# Side-chain substitutions in a minibinder against a proteasome PCI domain

The target was the PCI domain of human 26S proteasome non-ATPase regulatory subunit 6.

Target sequence: DFKQAAELFLDTVSTFTSYELMDYKTFVTYTVYVSMIALERPDLREKVIKGAEILEVLHSLPAVRQYLFSLYECRYSVFFQSLAVVEQEMKKDWLFAPHYRYYVREMRIHAYSQLLESYRSLTLGYMAEAFGVGVEFIDQELSRFIAAGRLHCKIDKVNEIVETNRPDS

Starting minibinder sequence: PPDSELSEPERRARLRRKFLAERARREAQMEGELAALGGASDEERRKGQKILEAFLALQMAFADIVT

Co-folded model of the target and the binder:
Amino acid sequence: DFKQAAELFLDTVSTFTSYELMDYKTFVTYTVYVSMIALERPDLREKVIKGAEILEVLHSLPAVRQYLFSLYECRYSVFFQSLAVVEQEMKKDWLFAPHYRYYVREMRIHAYSQLLESYRSLTLGYMAEAFGVGVEFIDQELSRFIAAGRLHCKIDKVNEIVETNRPDS
Amino acid sequence: PPDSELSEPERRARLRRKFLAERARREAQMEGELAALGGASDEERRKGQKILEAFLALQMAFADIVT
């Protein structure tokens, strides 16, 4: 249960003292990683984005800060770039290394879902540009996640349009 | 045998065993560090236990996706 893990990490950040068990910067990095996969946007804002203790540490962790804020601020091409950096760090990390592919996949789904909530429809080209990737890549990614039941949208292959159930705003 | 001679299921099983072994070593190391804090205050020990609990919760979440 990732939500339970995020709650425990967040609770521990507020009471963390200097133990030799692990470096505080590393612990905060883990807290951000877990919170981003586990928390919905309102909780992410209240508990992480507005978290004074976390923000203080992120001043010295610019890659982690960019990873967090790019997703929150809907800067998806920057987010994908930051996620690639996170992936490389996770490959080296004893805790995340066996599961980094799962983590990265879930975060891609999360970002796609977040973008799609804002539109009734959008072109594959627009989405590809927003994430800084090729149209063919987005087509294949969305098709795979739709087939797996992870995304709830439809692709009109003739017009290259992604249709959601979101009302126009 | 070298990883290149293993099937995908065999490579995943080998990786899972390595993950579980490393997890066990880390848990033992953390419990040993908590025991070494035996001269520390009750508050310091409780905070160390919270760190361990957070790590175990995350490992359990990951274990659920492997099974």
């Amino acid at each position: 249960d990732f939500k339970q893990a995020a709650e425990l990490f967040l609770d521990t950040v507020s009471t963390f003292t200097s133990y030799e068990l692990m470096d505080y910067k590393t612990f905060v990095t883990y807290t951000v990683y877990v919170s981003m996969i586990a928390l919905e946007r309102p909780d992410l804002r209240e508990k992480v984005i507005k978290g004074a203790e976390i923000l203080e540490v992120l001043h010295s962790l610019p890659a982690v800060r960019q990873y967090l804020f790019s997703l929150y601020e809907c800067r998806y091409s920057v987010f994908f770039q930051s996620l690639a950096v996170v992936e490389q760090e996770m490959k080296k990390d004893w805790l995340f290394a066996p599961h980094y592919r799962y983590y990265v996949r879930e975060m891609r789904i999360h970002a796609y879902s977040q973008l799609l909530e804002s539109y009734r429809s959008l072109t594959l080209g627009y989405m590809a540009e927003a994430f800084g990737v090729g149209v063919e890549f987005i087509d294949q990614e969305l098709s795979r996640f739709i087939a797996a039941g992870r995304l709830h949208c439809k692709i009109d292959k003739v017009n290259e349009i992604v249709e959601t159930n979101r009302p126009d705003s | 045998p070298p990883d290149s001679e293993l099937s995908e299921p065999e490579r995943r099983a080998r990786l899972r065993r390595k993950f579980l072994a490393e997890r066990a070593r880390r848990e033992a190391q953390m419990e040993g560090e908590l025991a070494a804090l035996g001269g520390a205050s009750d508050e310091e020990r409780r905070k160390g236990q919270k760190i361990l609990e957070a790590f175990l919760a995350l490992q359990m979440a990951f274990a659920d996706i492997v099974t």

All structures and binding changes came from a computational assessment of each variant's predicted interface, and none was measured.

## The two binder helices

The first trial combined I51V and I65A in the binder's second helix. The starting design could not be placed reliably on the target, so neither isoleucine had assignable contacts. For this pair, the predicted binding verdict was favorable. V51 rested against target F16 and F27, and A65 against target Y102. Smaller nonpolar side chains may have let the helix settle onto these aromatic rings, although neither substitution was tested alone. The variant became the parent sequence, the basis for further substitutions.

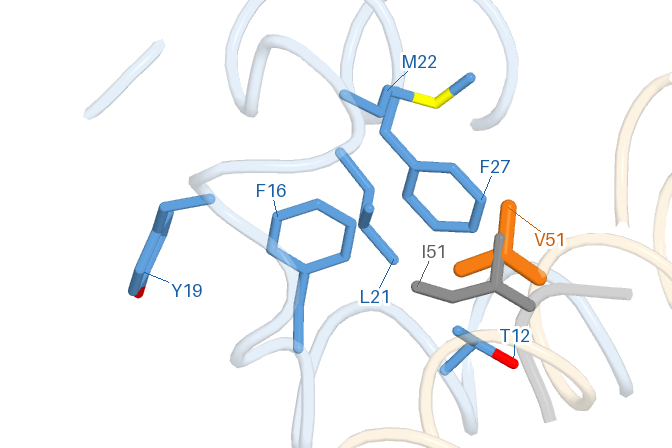
I51V is shown with target F16, M22 and F27, with the old side chain in gray, the new one in orange and target residues in blue. Throughout, dashed lines are the polar contacts of just the one model drawn; some don't hold up in repeat predictions, and the text doesn't count them.

The second trial made M30L in the first helix, where the methionine lay against target L21. M30L was predicted to be binding-neutral and was not retained. The leucine only grazed L21, while binder L15 and F19 gained contacts and binder R26 and Q59 lost theirs with target W94 and L95, respectively. These changes may have offset one another.

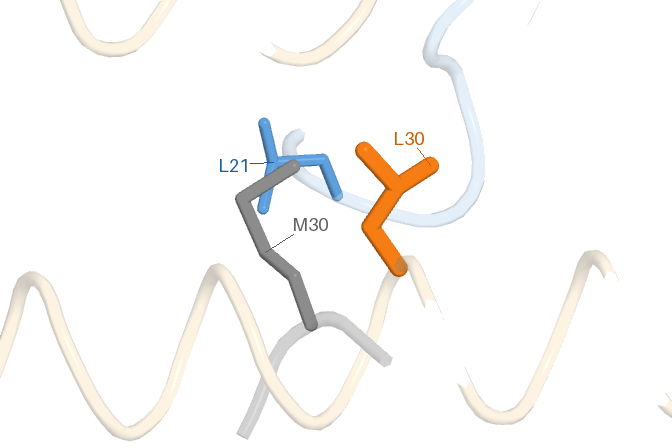
M30L is shown beside target L21.

The third trial paired R26H in the first helix with F55Q in the second. R26 had touched target W94, and F55 had sat among target F9, M22, F27, Y30, W94 and L95. The variant's affinity was estimated to be close to that of the parent sequence, which was kept. H26 still met W94, but Q55 reached only L95. The binder shifted, bringing its F19 and E22 onto target W94 while losing contacts with target F16 and T17, so first-helix packing may have compensated for losses along the second.

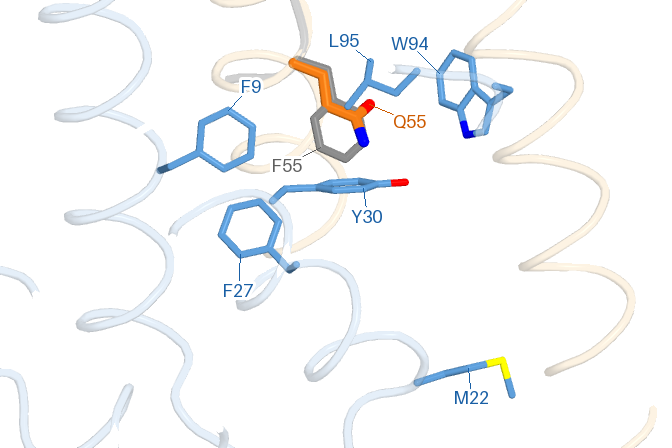
F55Q is shown among target F9, M22, F27, Y30, W94 and L95.

## The target's polar stretch and aromatic surfaces

The fourth trial introduced R26Q together with K47Q and K50R in the second helix. R26 had contacted target W94 and K47 target T17, while K50 had formed a salt bridge with target D11 and a hydrogen bond to target T15. The computed verdict on binding was neutral, and none was carried forward. Q47 hydrogen-bonded to target T15 and the backbone of target T12, whereas Q26 and R50 scarcely reached the target. New polar contacts at position 47 plausibly balanced those lost elsewhere.

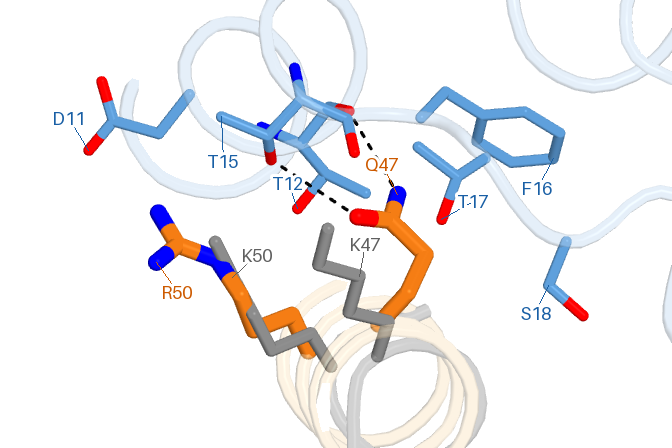
K47Q and K50R are shown with target D11, T12 and T15 through S18.

The fifth trial, V51F, replaced the valine lying against target F16 and F27. V51F was a predicted loss for binding, and valine was kept. The variant had no reliable placement from which to read contacts. A likely explanation was that the space beside the target's rings could not accommodate another ring.

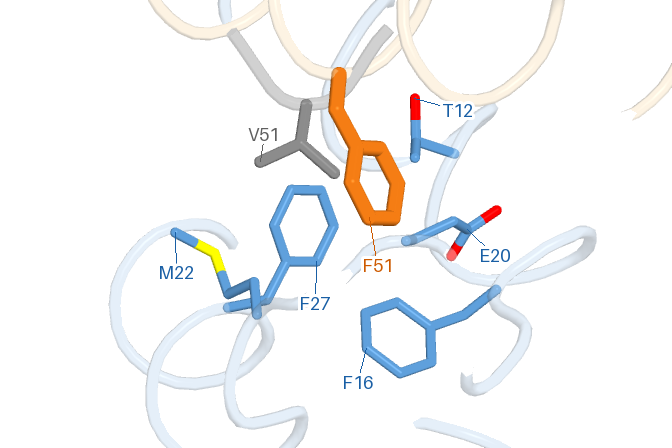
V51F is shown near target F16, M22 and F27.

The sixth trial made F62S farther along the second helix, where the phenylalanine had nestled among target F2, F96, H99 and Y102. Affinity was estimated to be far lower than that of the parent sequence, and the substitution was discarded. The complex could no longer be modelled with confidence. A small, polar serine presumably could not replace the broad nonpolar surface that phenylalanine buried in this aromatic cluster.

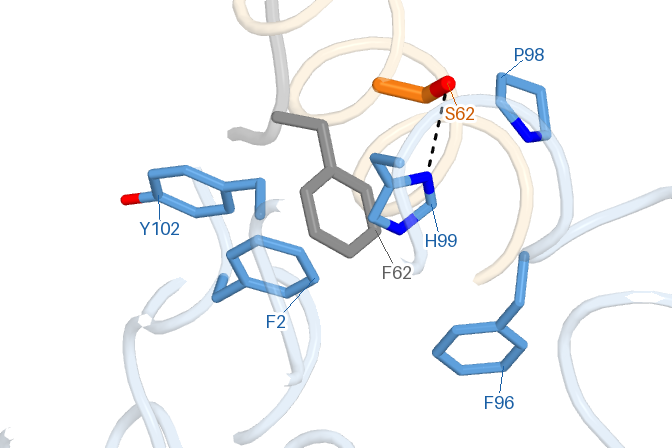
F62S is shown with target F2, F96, P98, H99 and Y102.

The seventh trial, K47N, changed the lysine that leaned on target T17. Here the predicted binding verdict was slightly favorable, and N47 entered the parent sequence. The asparagine hydrogen-bonded to the backbone of target T15, T17 and S18 and to the S18 side chain, and it packed against target F16 and T17. Binder L37 also met target L21. A short amide, able both to donate and to accept hydrogen bonds, appeared well matched to this loop's exposed backbone.

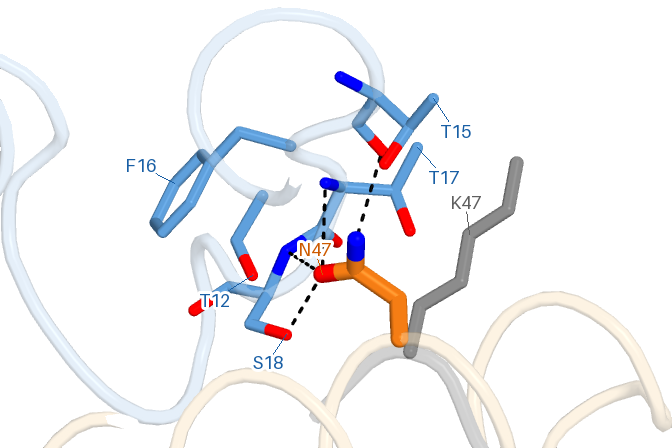
K47N is shown beside target T12 and T15 through S18.

The eighth trial made K50N, replacing a lysine that paired with target D11, touched target T12 and hydrogen-bonded to target T15. K50N was computed to be binding-neutral and was set aside. N50 kept only the T12 contact, but binder N47 gained a hydrogen bond to T15, and binder E33 and L34 reached target E20. The salt bridge either contributed little or was compensated for.

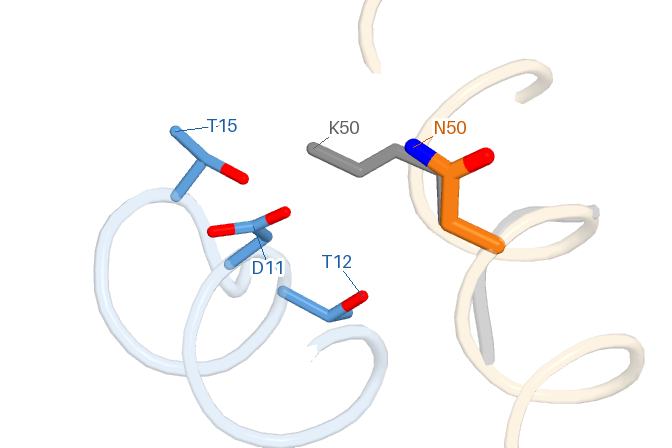
K50N is shown with target D11, T12 and T15.

## The contact face of the second helix

The ninth trial made F55Q alone, with the phenylalanine again surrounded by target F9, M22, F27, Y30, W94 and L95. This variant's affinity was estimated to be higher than that of the parent sequence, and Q55 was adopted. The glutamine touched only W94 and L95, binder L52 gained target L21, and binder F19 and R26 lost contacts. The contacts did not readily explain the gain, though removing a bulky ring may have eased crowding. The contrast with the third trial, which included H26 and lacked N47, suggested that the effect depended on the surrounding sequence.

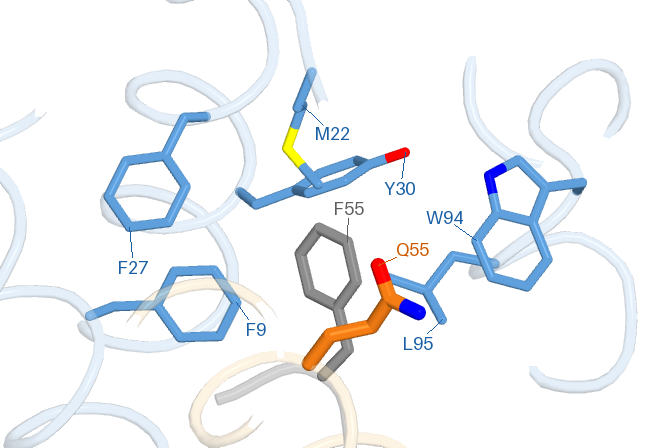
F55Q is shown against target F9, M22, F27, Y30, W94 and L95.

The tenth trial, A65L, enlarged the alanine that touched target Y102. The modelled verdict on binding was neutral, so alanine remained. L65 reached both target F2 and Y102, but binder F62 exchanged Y102 for target L95, and binder Q59 lost L95. The extra bulk seemed merely to redistribute packing, implying that position 65 did not strictly need a small residue.

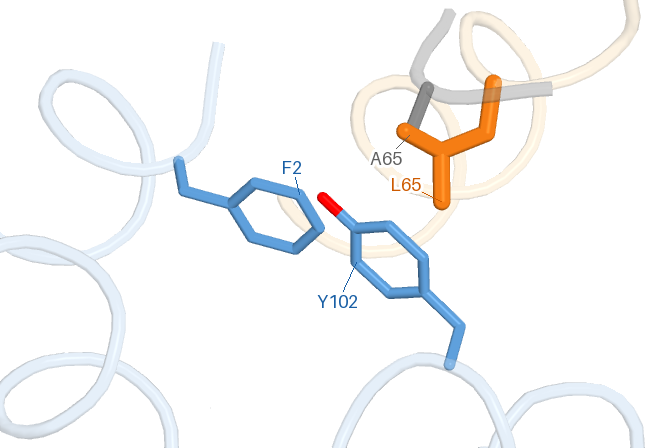
A65L is shown with target F2 and Y102.

The eleventh trial combined N47Q and V51I, each adding a carbon. N47 had hydrogen-bonded to target T15, T17 and S18, and V51 had contacted target F16, S18 and F27. The pair was a predicted loss for binding and was rejected. Q47 lost the hydrogen bonds and retained only packing against F16, while I51 met target F16, M22 and F27. The backbone hydrogen bond from binder G48 to target S18 also disappeared. The larger side chains may have held the helix away from the loop, but their separate effects were unresolved.

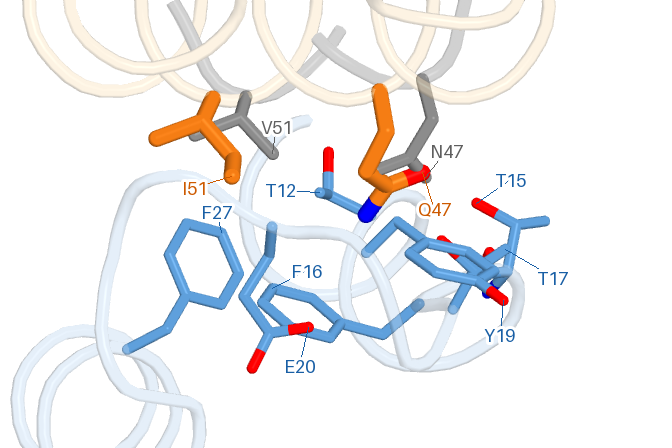
N47Q and V51I are shown with target T15, F16, T17 and F27.

## Positions flanking the hydrophobic center

The twelfth trial joined R26H to V66E, near the end of the second helix. Neither original residue had a persistent target contact. Affinity was estimated to be slightly higher than that of the parent sequence, and both substitutions were kept. H26 remained unengaged, whereas E66 hydrogen-bonded to target H99 and lay against both H99 and Y102. Binder A65 also reached target F2. A carboxylate offered the histidine a polar partner that valine could not, a plausible reason for the gain, although V66E was not tested alone.

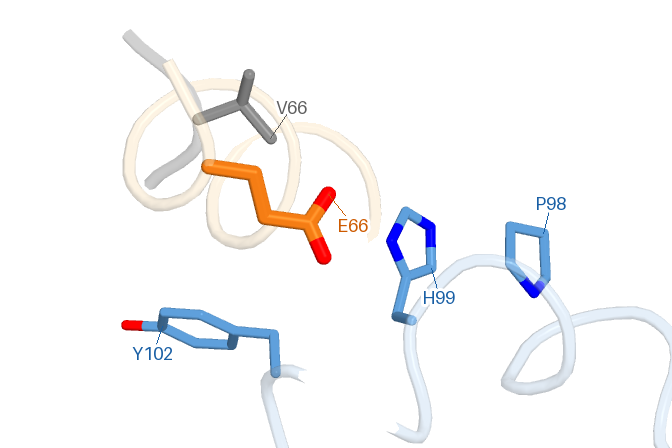
V66E is shown beside target P98, H99 and Y102.

The thirteenth trial made F19W in the first helix, where the phenylalanine now lacked any stable target contact. F19W was judged neutral for predicted binding, and the parent sequence stood. The tryptophan likewise found no consistent partner, which probably explained the result. Elsewhere, binder V51 gained target L21, and binder K50 traded its salt bridge with target D11 for contact with target T12.

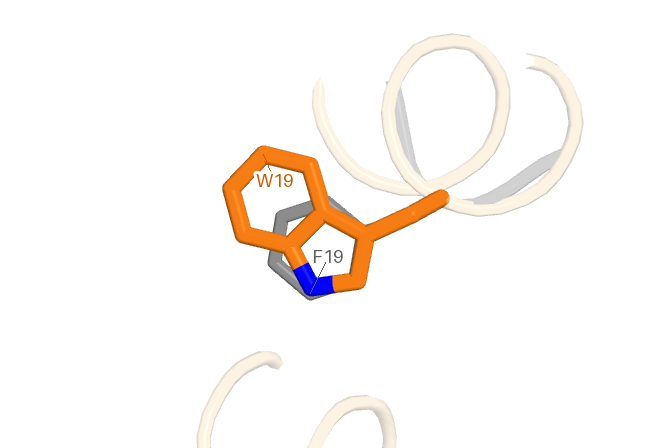
F19W is shown with no target residue near enough to be drawn.

The fourteenth trial, A40L, altered an alanine in the loop between the binder's helices that had no lasting contact with the target. A40L was binding-neutral in the prediction and was not kept. Leucine also made no such contact, so its added nonpolar surface apparently went unused. Binder Q55 moved from target W94 and L95 to target M22.

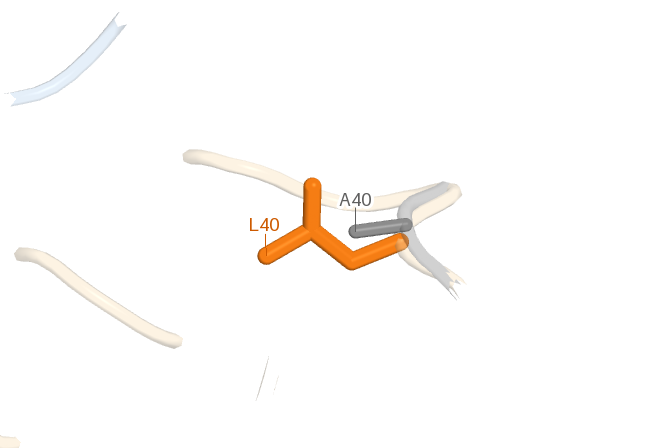
A40L is shown without target residues, none being within drawing range.

The fifteenth trial, K50H, replaced the lysine salt-bridged to target D11. Estimated affinity stayed close to that of the parent sequence, and lysine was retained. H50 only brushed target T12, while binder N47 gained a hydrogen bond to target T15 and binder V51 met target L21. As with arginine and asparagine here, the salt bridge appeared dispensable.

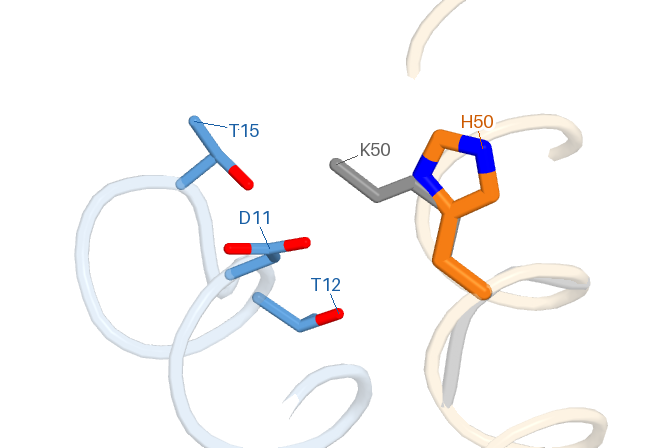
K50H is shown near target D11, T12 and T15.

The sixteenth trial combined F19W and E27K in the first helix with E53D in the second. F19 and E27 had no consistent target contacts, and E53 only grazed target L8. The predicted binding verdict was strongly favorable, and all three were adopted. W19 now lay against target P98 and H99, whose rings offered a suitable surface for its broad indole. Binder H26 gained target W94, and binder L34 took over target L21 from binder L37 and L52. K27 remained unengaged, and D53 still only skimmed L8. Because F19W alone had been neutral in the same parent sequence, at least one accompanying substitution was needed. They may have repositioned the first helix, but their own contacts did not show how.

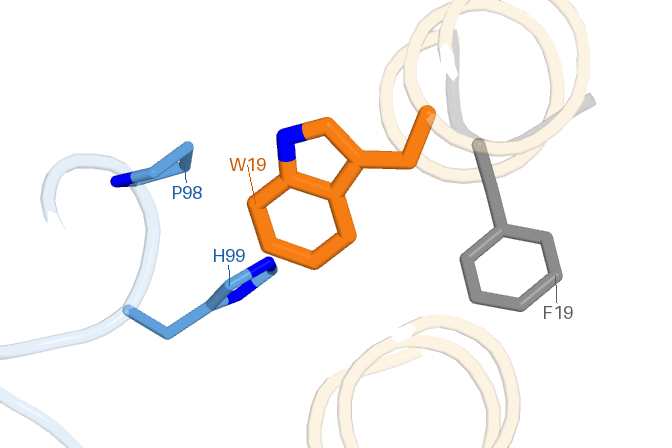
F19W is shown with target P98 and H99, with the old binder superimposed on the new pose.

## The interface as a whole

The sixteenth variant was the best overall, with predicted binding far better than that of the starting design. It carried F19W, R26H, E27K, K47N, I51V, E53D, F55Q, I65A and V66E.

Final sequence: PPDSELSEPERRARLRRKWLAERARHKAQMEGELAALGGASDEERRNGQKVLDAQLALQMAFADAET

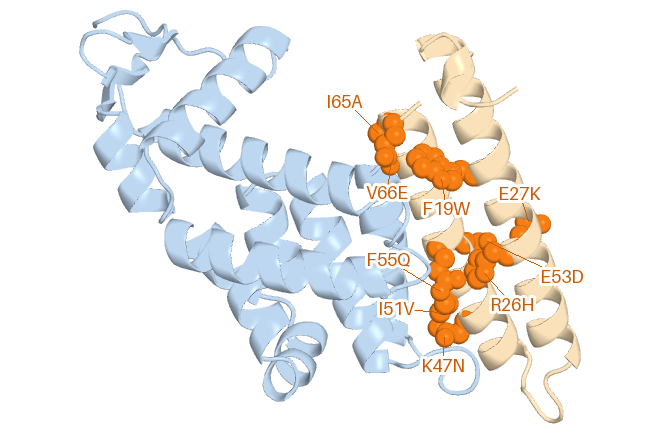
The final complex is shown with the target in pale blue, the binder in pale orange and side chains that differ from the start as orange spheres.

The predictions favored a binder whose second helix presented nonpolar side chains of suitable size to the target's aromatic surface. They supported a phenylalanine at position 62, among target F2, F96, H99 and Y102, and a compact valine at 51, against target F16, M22 and F27. Between them, binder L58 packed broadly but was never varied. Polar residues complemented this core: asparagine at 47 for the target's T15 to S18 loop, glutamine over phenylalanine at 55 and, less certainly, glutamate at 66 beside target H99. On the first helix, W19 met target P98 and H99, H26 met target W94, and M30 and L34 covered target L21, although the tryptophan was favored only in the variant that also carried K27 and D53.

The predictions argued against serine at binder position 62, a bulky ring at 51, and lengthening 47 and 51 together. They gave little reason to introduce leucine at 30, 40 or 65, or to insist on a salt bridge at 50.